The target was a WXG100 family type VII secretion target from Eubacteriales.

Target sequence: MLKTVNIDCIRLREKAADAEMLCGQIKNIRERTERCVIGLCGEWQGAAEKAYSGKILYVGKQFKKVEEVIDRISRIMSELSDEYEELDDTIGSVIKSI

Starting antibody Fv, with heavy (HC) and light (LC) chains each numbered sequentially: VH: QVQLQESGPGLVKPSETLSLTCTVSGGSVSESFIDWGWIRQPPGKGLEWIGSISYEGRTYYNPSLKSRVTISVDTSKNQFSLKMNSMTAADTAVYYCARLYRERGGPGYPRGGIYFDYWGQGTLVTVSS VL: QSALTQPPSVSGAPGQRVAISCTGSSANIGLGYGVHWYQQLPRTAPKLLIYGNNKRPSGVPDRFSGSQSGTSASLVITGLQPEDEADYFCQSSHSSRYRIVFGTGTKVTVL

Folding the sequences together gives this model.
Amino acid sequence: MLKTVNIDCIRLREKAADAEMLCGQIKNIRERTERCVIGLCGEWQGAAEKAYSGKILYVGKQFKKVEEVIDRISRIMSELSDEYEELDDTIGSVIKSI
Amino acid sequence: QVQLQESGPGLVKPSETLSLTCTVSGGSVSESFIDWGWIRQPPGKGLEWIGSISYEGRTYYNPSLKSRVTISVDTSKNQFSLKMNSMTAADTAVYYCARLYRERGGPGYPRGGIYFDYWGQGTLVTVSS
Amino acid sequence: QSALTQPPSVSGAPGQRVAISCTGSSANIGLGYGVHWYQQLPRTAPKLLIYGNNKRPSGVPDRFSGSQSGTSASLVITGLQPEDEADYFCQSSHSSRYRIVFGTGTKVTVL
Repeated sequence: MLKTVNIDCIRLREKAADAEMLCGQIKNIRERTERCVIGLCGEWQGAAEKAYSGKILYVGKQFKKVEEVIDRISRIMSELSDEYEELDDTIGSVIKSI
Repeated sequence: QVQLQESGPGLVKPSETLSLTCTVSGGSVSESFIDWGWIRQPPGKGLEWIGSISYEGRTYYNPSLKSRVTISVDTSKNQFSLKMNSMTAADTAVYYCARLYRERGGPGYPRGGIYFDYWGQGTLVTVSS
Repeated sequence: QSALTQPPSVSGAPGQRVAISCTGSSANIGLGYGVHWYQQLPRTAPKLLIYGNNKRPSGVPDRFSGSQSGTSASLVITGLQPEDEADYFCQSSHSSRYRIVFGTGTKVTVL
């Protein structure tokens, strides 16, 4: 059985923009956290500091991967909306030319 | 500060393939949220976007050129490249590589933007027998 | 590919004001994409001059300003200087943010 796919291009673009905004917010928080850790490394020395800094930087790397996934999804949603509108316009033109 | 430098042959024979490389310094070609682009300018004429590649390798091409253009990235050399098949005299131009930056929407432009913040110096490619 | 339309040339004396139009359509600027401007001095690469309709990068003098209304945009140069003699290009997106379109270009001549 074929599945029906309905695409609301306006709503899809709105969700792509929302995802990009969320990505920017996560990136801002991650970058602020990283600056804080770098400041601690300049004030602190020793094994406890290195262990703490390593964990925070590792968490930062994981958030960066999440940001990149969200960004990829946002691009795909935007491209699907563009592709669907181009196809719809093409079909409409063909129908009118009959 | 990011710097870009085009390299490749200045002369290409008709029907052959142009191969250009852009070397990125002062930054990474895989930097998140950054895209990389190729633009050309025939002598005495305007700018034409050829195509772009995202930091994850997703490509976007000018529809008029799409059938003969391939853009790729080499993260190990910090480079991105342009291949353009079936060159003709009409393809004679200065070729630029550039960095693309995405901007979130604002007043008057709710869908955002994408713009070229750093450009290479350009390399002239002549298509001649 | 559709280009954004610019006048081929404009001119002014030093100290004067010149304006460069960038006319798009409902498929580009009118869809809500930003307009960016580049200055290309003779025999050099283009350089970003204005982004996001009206923002100046660091190092660009405040005599350069941009605006957007409807499907069109404008670059204004006040207090025209001899070093402003260059080609100016607008740029936006067409249909998709990632599909880039340039203006036809405007040569500014300082008299």

All structures and binding effects here were computed rather than measured, so they may be mistaken.

Trial 1 paired HC Ser32Ala with LC Ser96Thr and gave a large predicted loss against the starting design. Both serines had hydrogen bonded to target acids, HC Ser32 in CDR-H1 to Glu68 and LC Ser96 in CDR-L3 to Asp82. Alanine lacks the hydroxyl, while threonine crowds it with a methyl group. Either could have mattered, but the variant could not be placed reliably on the target.

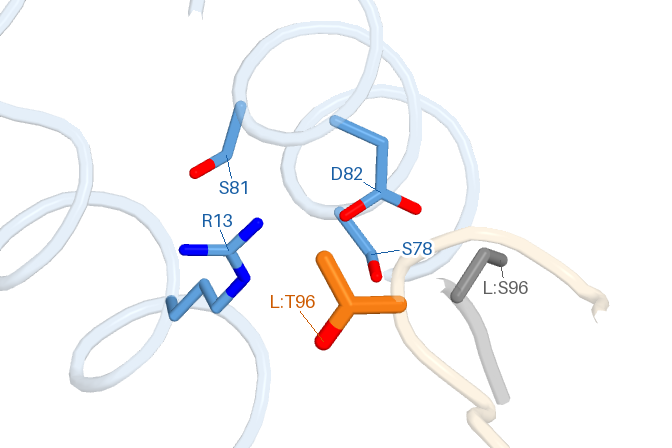
LC Ser96Thr is overlaid on the earlier pose near target Arg13, Ser78, Ser81 and Asp82, with the old side chain gray, the new one orange and target residues blue. The close-ups each come from a single predicted structure, whose polar contacts are dashed; a bond that most other predictions lack is treated as absent in the text.

Trial 2, HC Asp35Arg with LC Ser96Ala, was expected to reduce affinity sharply. HC Asp35 in CDR-H1 had formed a salt bridge with target Arg75, so the swap probably turned attraction into repulsion. Alanine also removed the hydroxyl that bonded to target Asp82. No dependable binding geometry emerged.

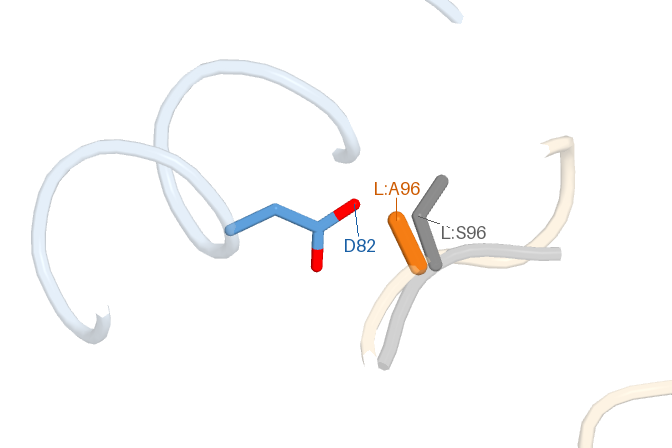
LC Ser96Ala is overlaid on the earlier pose beside target Asp82.

In trial 3, HC Asp35Arg and HC Glu56Tyr greatly underperformed in silico. HC Glu56 in CDR-H2 had paired with target Arg72, despite lying near the like-charged target Glu68. The variant thus gave up acids facing both Arg72 and Arg75, a plausible reason for its uncertain placement.

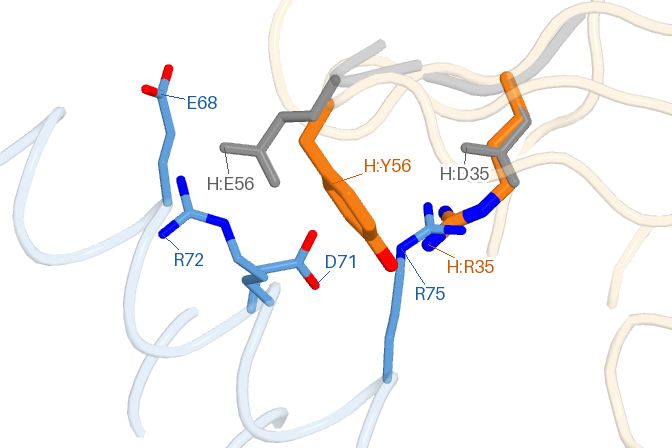
HC Glu56Tyr and Asp35Arg are overlaid on the earlier pose near target Glu68, Asp71, Arg72 and Arg75.

Trial 4 combined HC Tyr55Met, Arg58Tyr and Tyr60Asp with LC Ser95Tyr, and predicted affinity was far lower. In CDR-H2, Tyr55 had hydrogen bonded to target Asp71, Arg58 had paired with target Glu79, and Tyr60 had bonded to target Arg75 and Glu79. LC Ser95 in CDR-L3 had only grazed the surface. Replacing a cation and adding an acid near Glu79 likely hurt, though no trustworthy model showed it.

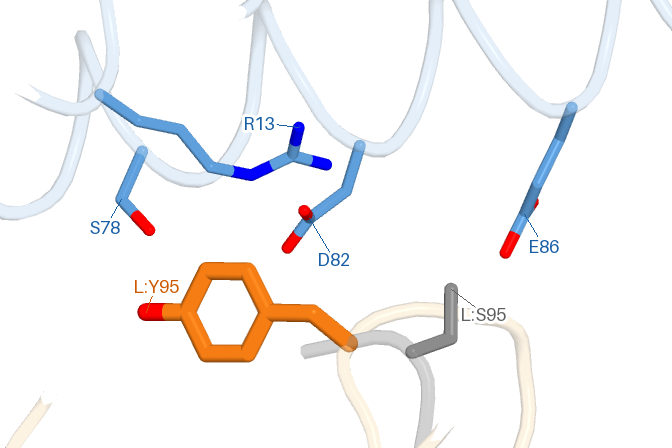
LC Ser95Tyr is overlaid on the earlier pose near target Arg13, Ser78, Asp82 and Glu86.

Trial 5, HC Asp35Asn with HC Ile114Leu, brought a predicted gain. Neutral asparagine lost the salt bridge to target Arg75, and CDR-H3 position 114 made no lasting contact with either side chain. The antibody shifted, letting HC Glu56 pair with Arg75 and trade its unfavorable neighbor, target Glu68, for Asp71. These contacts did not clearly explain the gain. This design became the current lead.

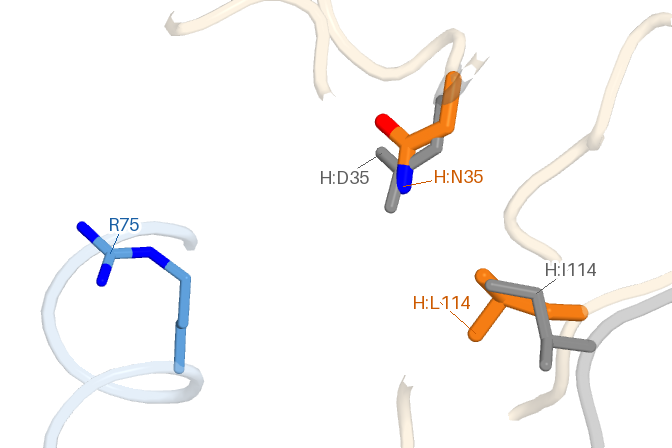
HC Asp35Asn and Ile114Leu are shown with target Arg75.

With HC Arg58Tyr and LC Arg97His in trial 6, the modelled interface deteriorated badly. HC Arg58 had paired with target Glu79, and LC Arg97 in CDR-L3 had hydrogen bonded to target Ser74. Tyrosine and mostly neutral histidine offer neither arginine's charge nor its flexible reach, which may explain why no convincing complex formed.

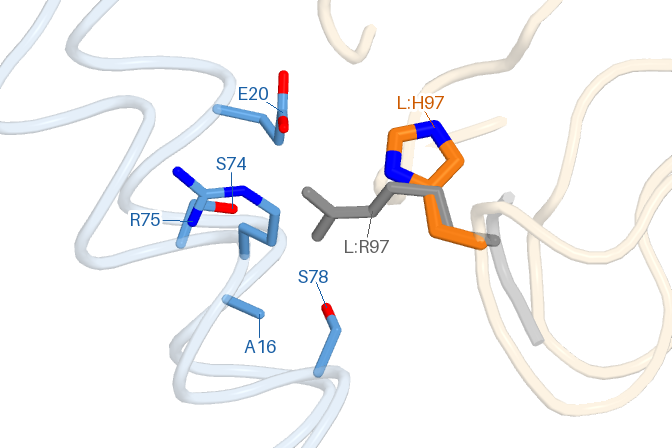
LC Arg97His is shown near target Ala16, Glu20, Ser74, Arg75 and Ser78.

Trial 7 made HC Asn35Asp and Arg102Gln together with LC Lys55Gln and Ser95Lys, and it outperformed the current lead in silico. The pose moved again, and HC Asp35 recovered its salt bridge to target Arg75. LC Lys95 reached farther than serine, pairing with target Glu85 and lying against target Arg13 despite their like charges. In CDR-H3, Gln102 exchanged a salt bridge to target Glu20 for a hydrogen bond to target Asp71. LC position 55 in CDR-L2 had no stable contact before or after. The new charge pairs plausibly helped, and all four swaps were carried forward.

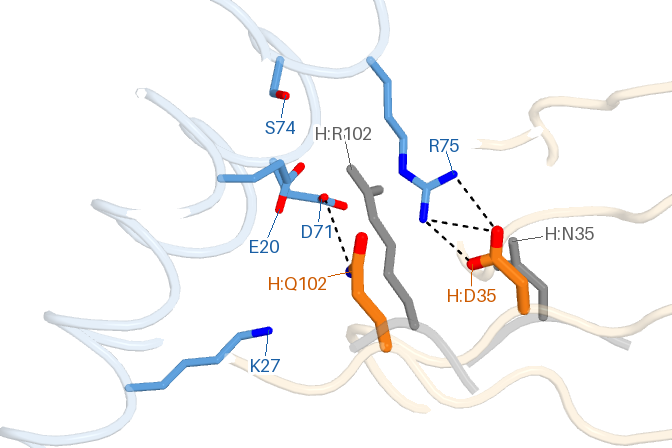
HC Arg102Gln and Asn35Asp are shown near target Glu20, Lys27, Asp71, Ser74 and Arg75.

Predicted affinity was lower in trial 8, which combined HC Tyr55His, Glu56Asp and Arg104Tyr with LC Tyr98Trp. The shorter HC His55 lost hold of target Asp71, while HC Asp56 still paired with target Arg72. In CDR-H3, Tyr104 kept the packing on target Gly24 and Asn28 but lost the salt bridge to target Glu31. In CDR-L3, Trp98 covered more surface but dropped a hydrogen bond to target Glu20. Broader packing apparently did not repay the missing polar contacts.

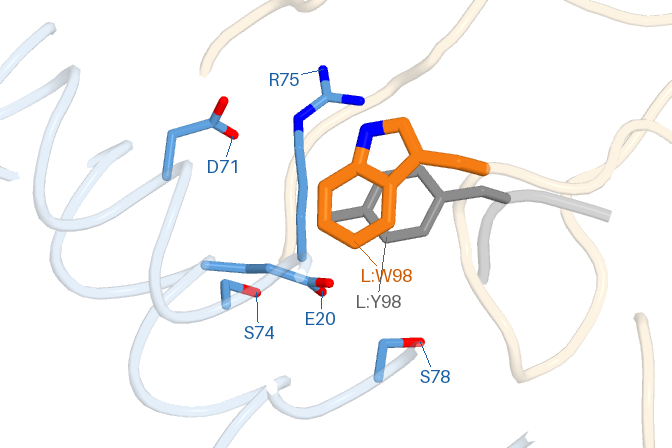
LC Tyr98Trp is shown near target Glu20, Asp71, Ser74, Arg75 and Ser78.

Trial 9 tried HC Asp35Glu and Tyr55Phe with LC Tyr33Val and Arg97Lys, for a predicted loss. HC Glu35 kept the salt bridge to target Arg75, and LC Lys97 still rested on target Glu20. LC Val33 in CDR-L1 gave up only a glancing touch on target Ala17. HC Phe55 leaned on target Glu68 but had no hydroxyl for target Asp71, making it a reasonable suspect.

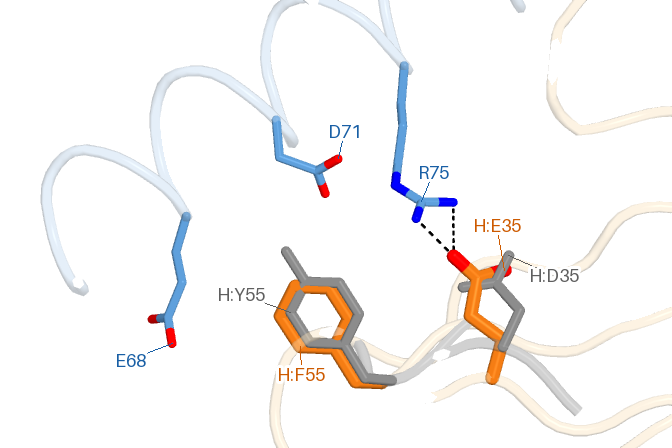
HC Tyr55Phe and Asp35Glu are shown near target Glu68, Asp71 and Arg75.

HC Phe33Asp and Glu56Trp, in trial 10, were expected to reduce affinity greatly. The CDR-H1 ring of Phe33 had lain across target Lys27, Glu67, Glu68 and Asp71. Aspartate would remove that packing and put negative charge among acids, while tryptophan could not form the salt bridge to target Arg72. The complex was too uncertain to distinguish these effects.

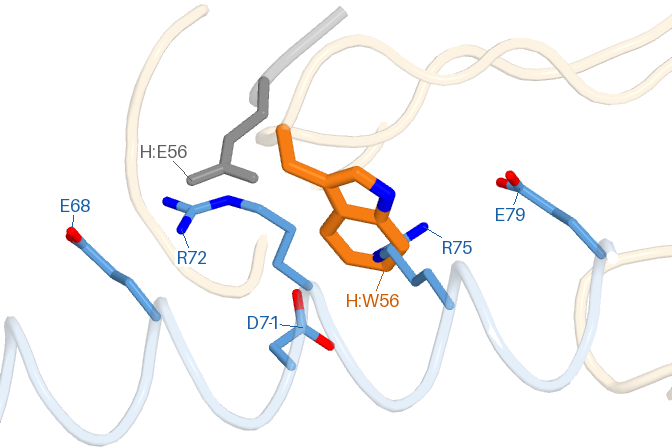
HC Glu56Trp is overlaid on the earlier pose near target Glu68, Asp71, Arg72, Arg75 and Glu79.

Trial 11 combined HC Ser32Gly, Tyr55Phe and Arg111His with LC Arg97His, and it underperformed severely in silico. The first two swaps removed hydroxyls that had bonded to target Glu68 and Asp71. The histidines replaced long side chains lying on target Ala17 and Met21 (HC Arg111, in CDR-H3) and on target Glu20 (LC Arg97). No reliable pose remained, perhaps because these losses accumulated.

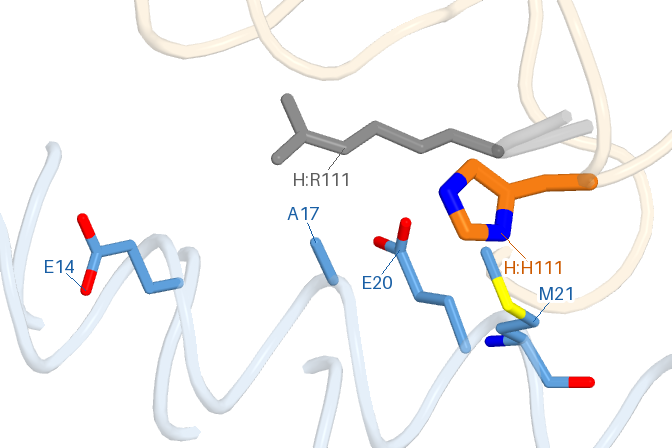
HC Arg111His is shown near target Glu14, Ala17, Glu20 and Met21.

In trial 12, HC Gln102Arg and Arg104Tyr improved the modelled interface. Where glutamine had hydrogen bonded to target Asp71, the restored arginine formed salt bridges to both Asp71 and target Glu20, apparently outweighing the like charge of nearby target Arg75. HC Tyr104 gave up target Glu31 and settled against target Gly24 and Lys27. Glycine leaves room for a ring on a helix face, although the tyrosine's own contribution was not isolated. The variant became the current lead.

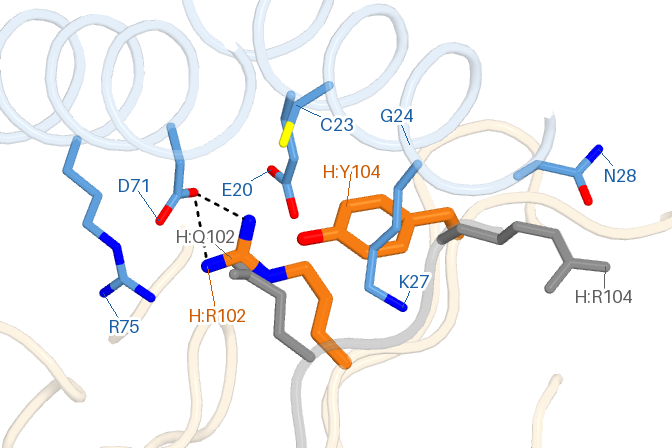
HC Gln102Arg and Arg104Tyr are shown near target Glu20, Cys23, Gly24, Lys27, Asn28, Asp71 and Arg75.

Trial 13, HC Phe33Tyr with HC Tyr55Asn, produced a predicted loss. Tyr33 added hydrogen bonds to target Glu67 and the backbone of target Cys23, but no longer packed on target Glu68 or Asp71. Asn55, probably too short, lost its hold on those same acids. New hydrogen bonds did not appear to make up for uncovering that patch.

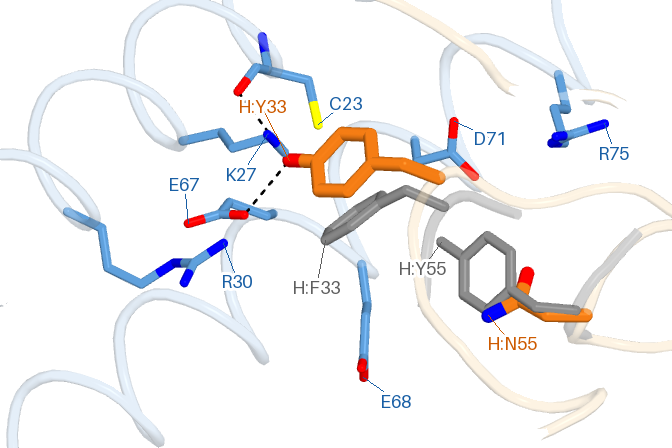
HC Phe33Tyr and Tyr55Asn are shown near target Cys23, Lys27, Arg30, Glu67, Glu68, Asp71 and Arg75.

After LC His94Gly and Lys95Ser in trial 14, predicted affinity was much lower. Ser95 kept a backbone hydrogen bond to target Arg13 but lost the packing there and the salt bridge to target Glu85. A new pairing of LC Arg99 with target Asp82 did not compensate. The result supported lysine at 95, though Gly94, which like histidine made no steady contact, may also have loosened CDR-L3.

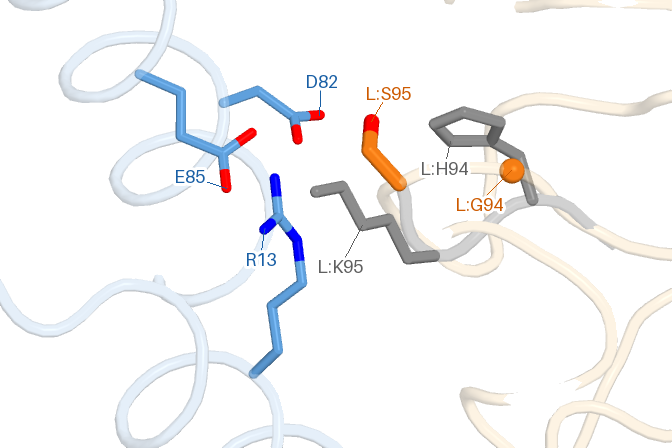
LC Lys95Ser and His94Gly are shown near target Arg13, Asp82 and Glu85.

Trial 15 joined HC Tyr60Trp and Arg102Lys with LC Lys95Gln and Tyr98Gln, giving a large predicted loss. The swaps removed HC Tyr60's hydroxyl, LC Lys95's charge and the LC Tyr98 ring lying on target Arg75. Lysine at HC 102 stayed positive but may span target Glu20 and Asp71 less well than arginine's broad tip. The variant's placement was unresolved.

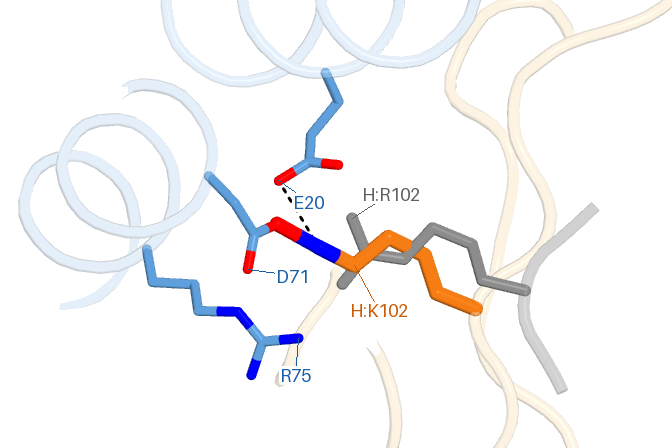
HC Arg102Lys is shown near target Glu20, Asp71 and Arg75.

Trial 16, HC Arg111Asn with LC Tyr98Gln, was expected to reduce affinity. HC Asn111 only brushed target Ala17, and LC Gln98 only skimmed target Arg75 and Ser78. Both smaller side chains probably gave up useful packing.

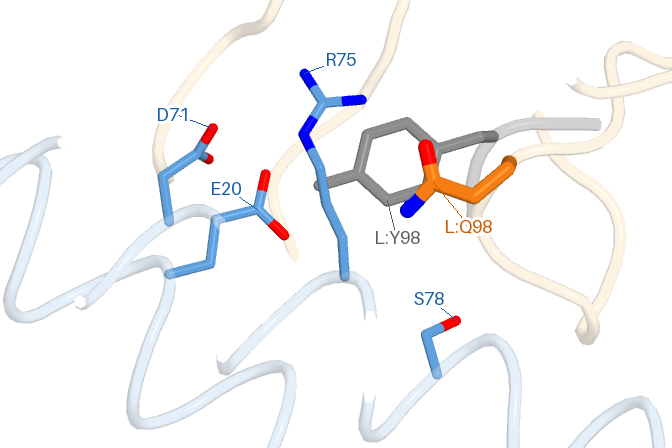
LC Tyr98Gln is shown near target Glu20, Asp71, Arg75 and Ser78.

The best design overall came from trial 12, carrying HC Arg104Tyr and Ile114Leu and LC Lys55Gln and Ser95Lys. It far outperformed the start in silico, with moderate confidence in its interface.

Final design: VH: QVQLQESGPGLVKPSETLSLTCTVSGGSVSESFIDWGWIRQPPGKGLEWIGSISYEGRTYYNPSLKSRVTISVDTSKNQFSLKMNSMTAADTAVYYCARLYREYGGPGYPRGGLYFDYWGQGTLVTVSS VL: QSALTQPPSVSGAPGQRVAISCTGSSANIGLGYGVHWYQQLPRTAPKLLIYGNNQRPSGVPDRFSGSQSGTSASLVITGLQPEDEADYFCQSSHKSRYRIVFGTGTKVTVL

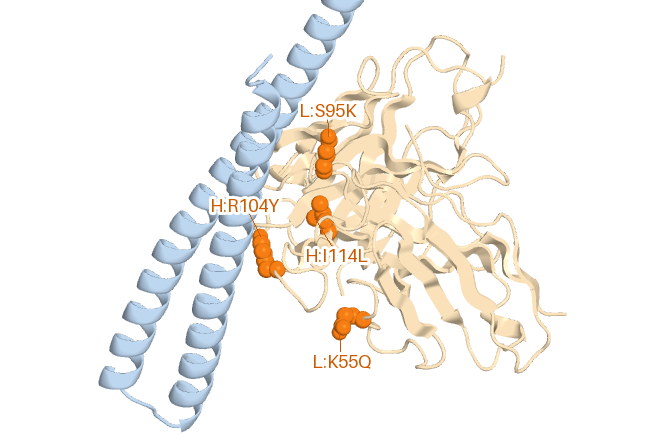
The final complex is shown with the target pale blue, the binder pale orange and side chains that differ from the start as orange spheres.

For this helical, highly charged surface, the predictions favored matching charges locally, although swaps were never tested singly. Target acids were met by long cations: HC Arg102 for Glu20 and Asp71, HC Arg58 for Glu79, LC Arg97 for Glu20 and LC Lys95 for Glu85. Target Arg72 and Arg75 were met by acids at HC 56 and 35, though neutral asparagine at 35 was tolerated in a shifted pose.

The favored design also kept hydroxyls at HC Ser32, Tyr55 and Tyr60 and LC Ser96, facing target Glu68, Asp71, Glu79 and Asp82 respectively. Rings at HC 33, HC 104 and LC 98, and the long HC Arg111, supplied packing. The models argued against arginine at HC 35, acids at HC 33 or 60, bulky neutral replacements for HC Glu56 or Arg58, and removing the reach or hydroxyl of HC Tyr55.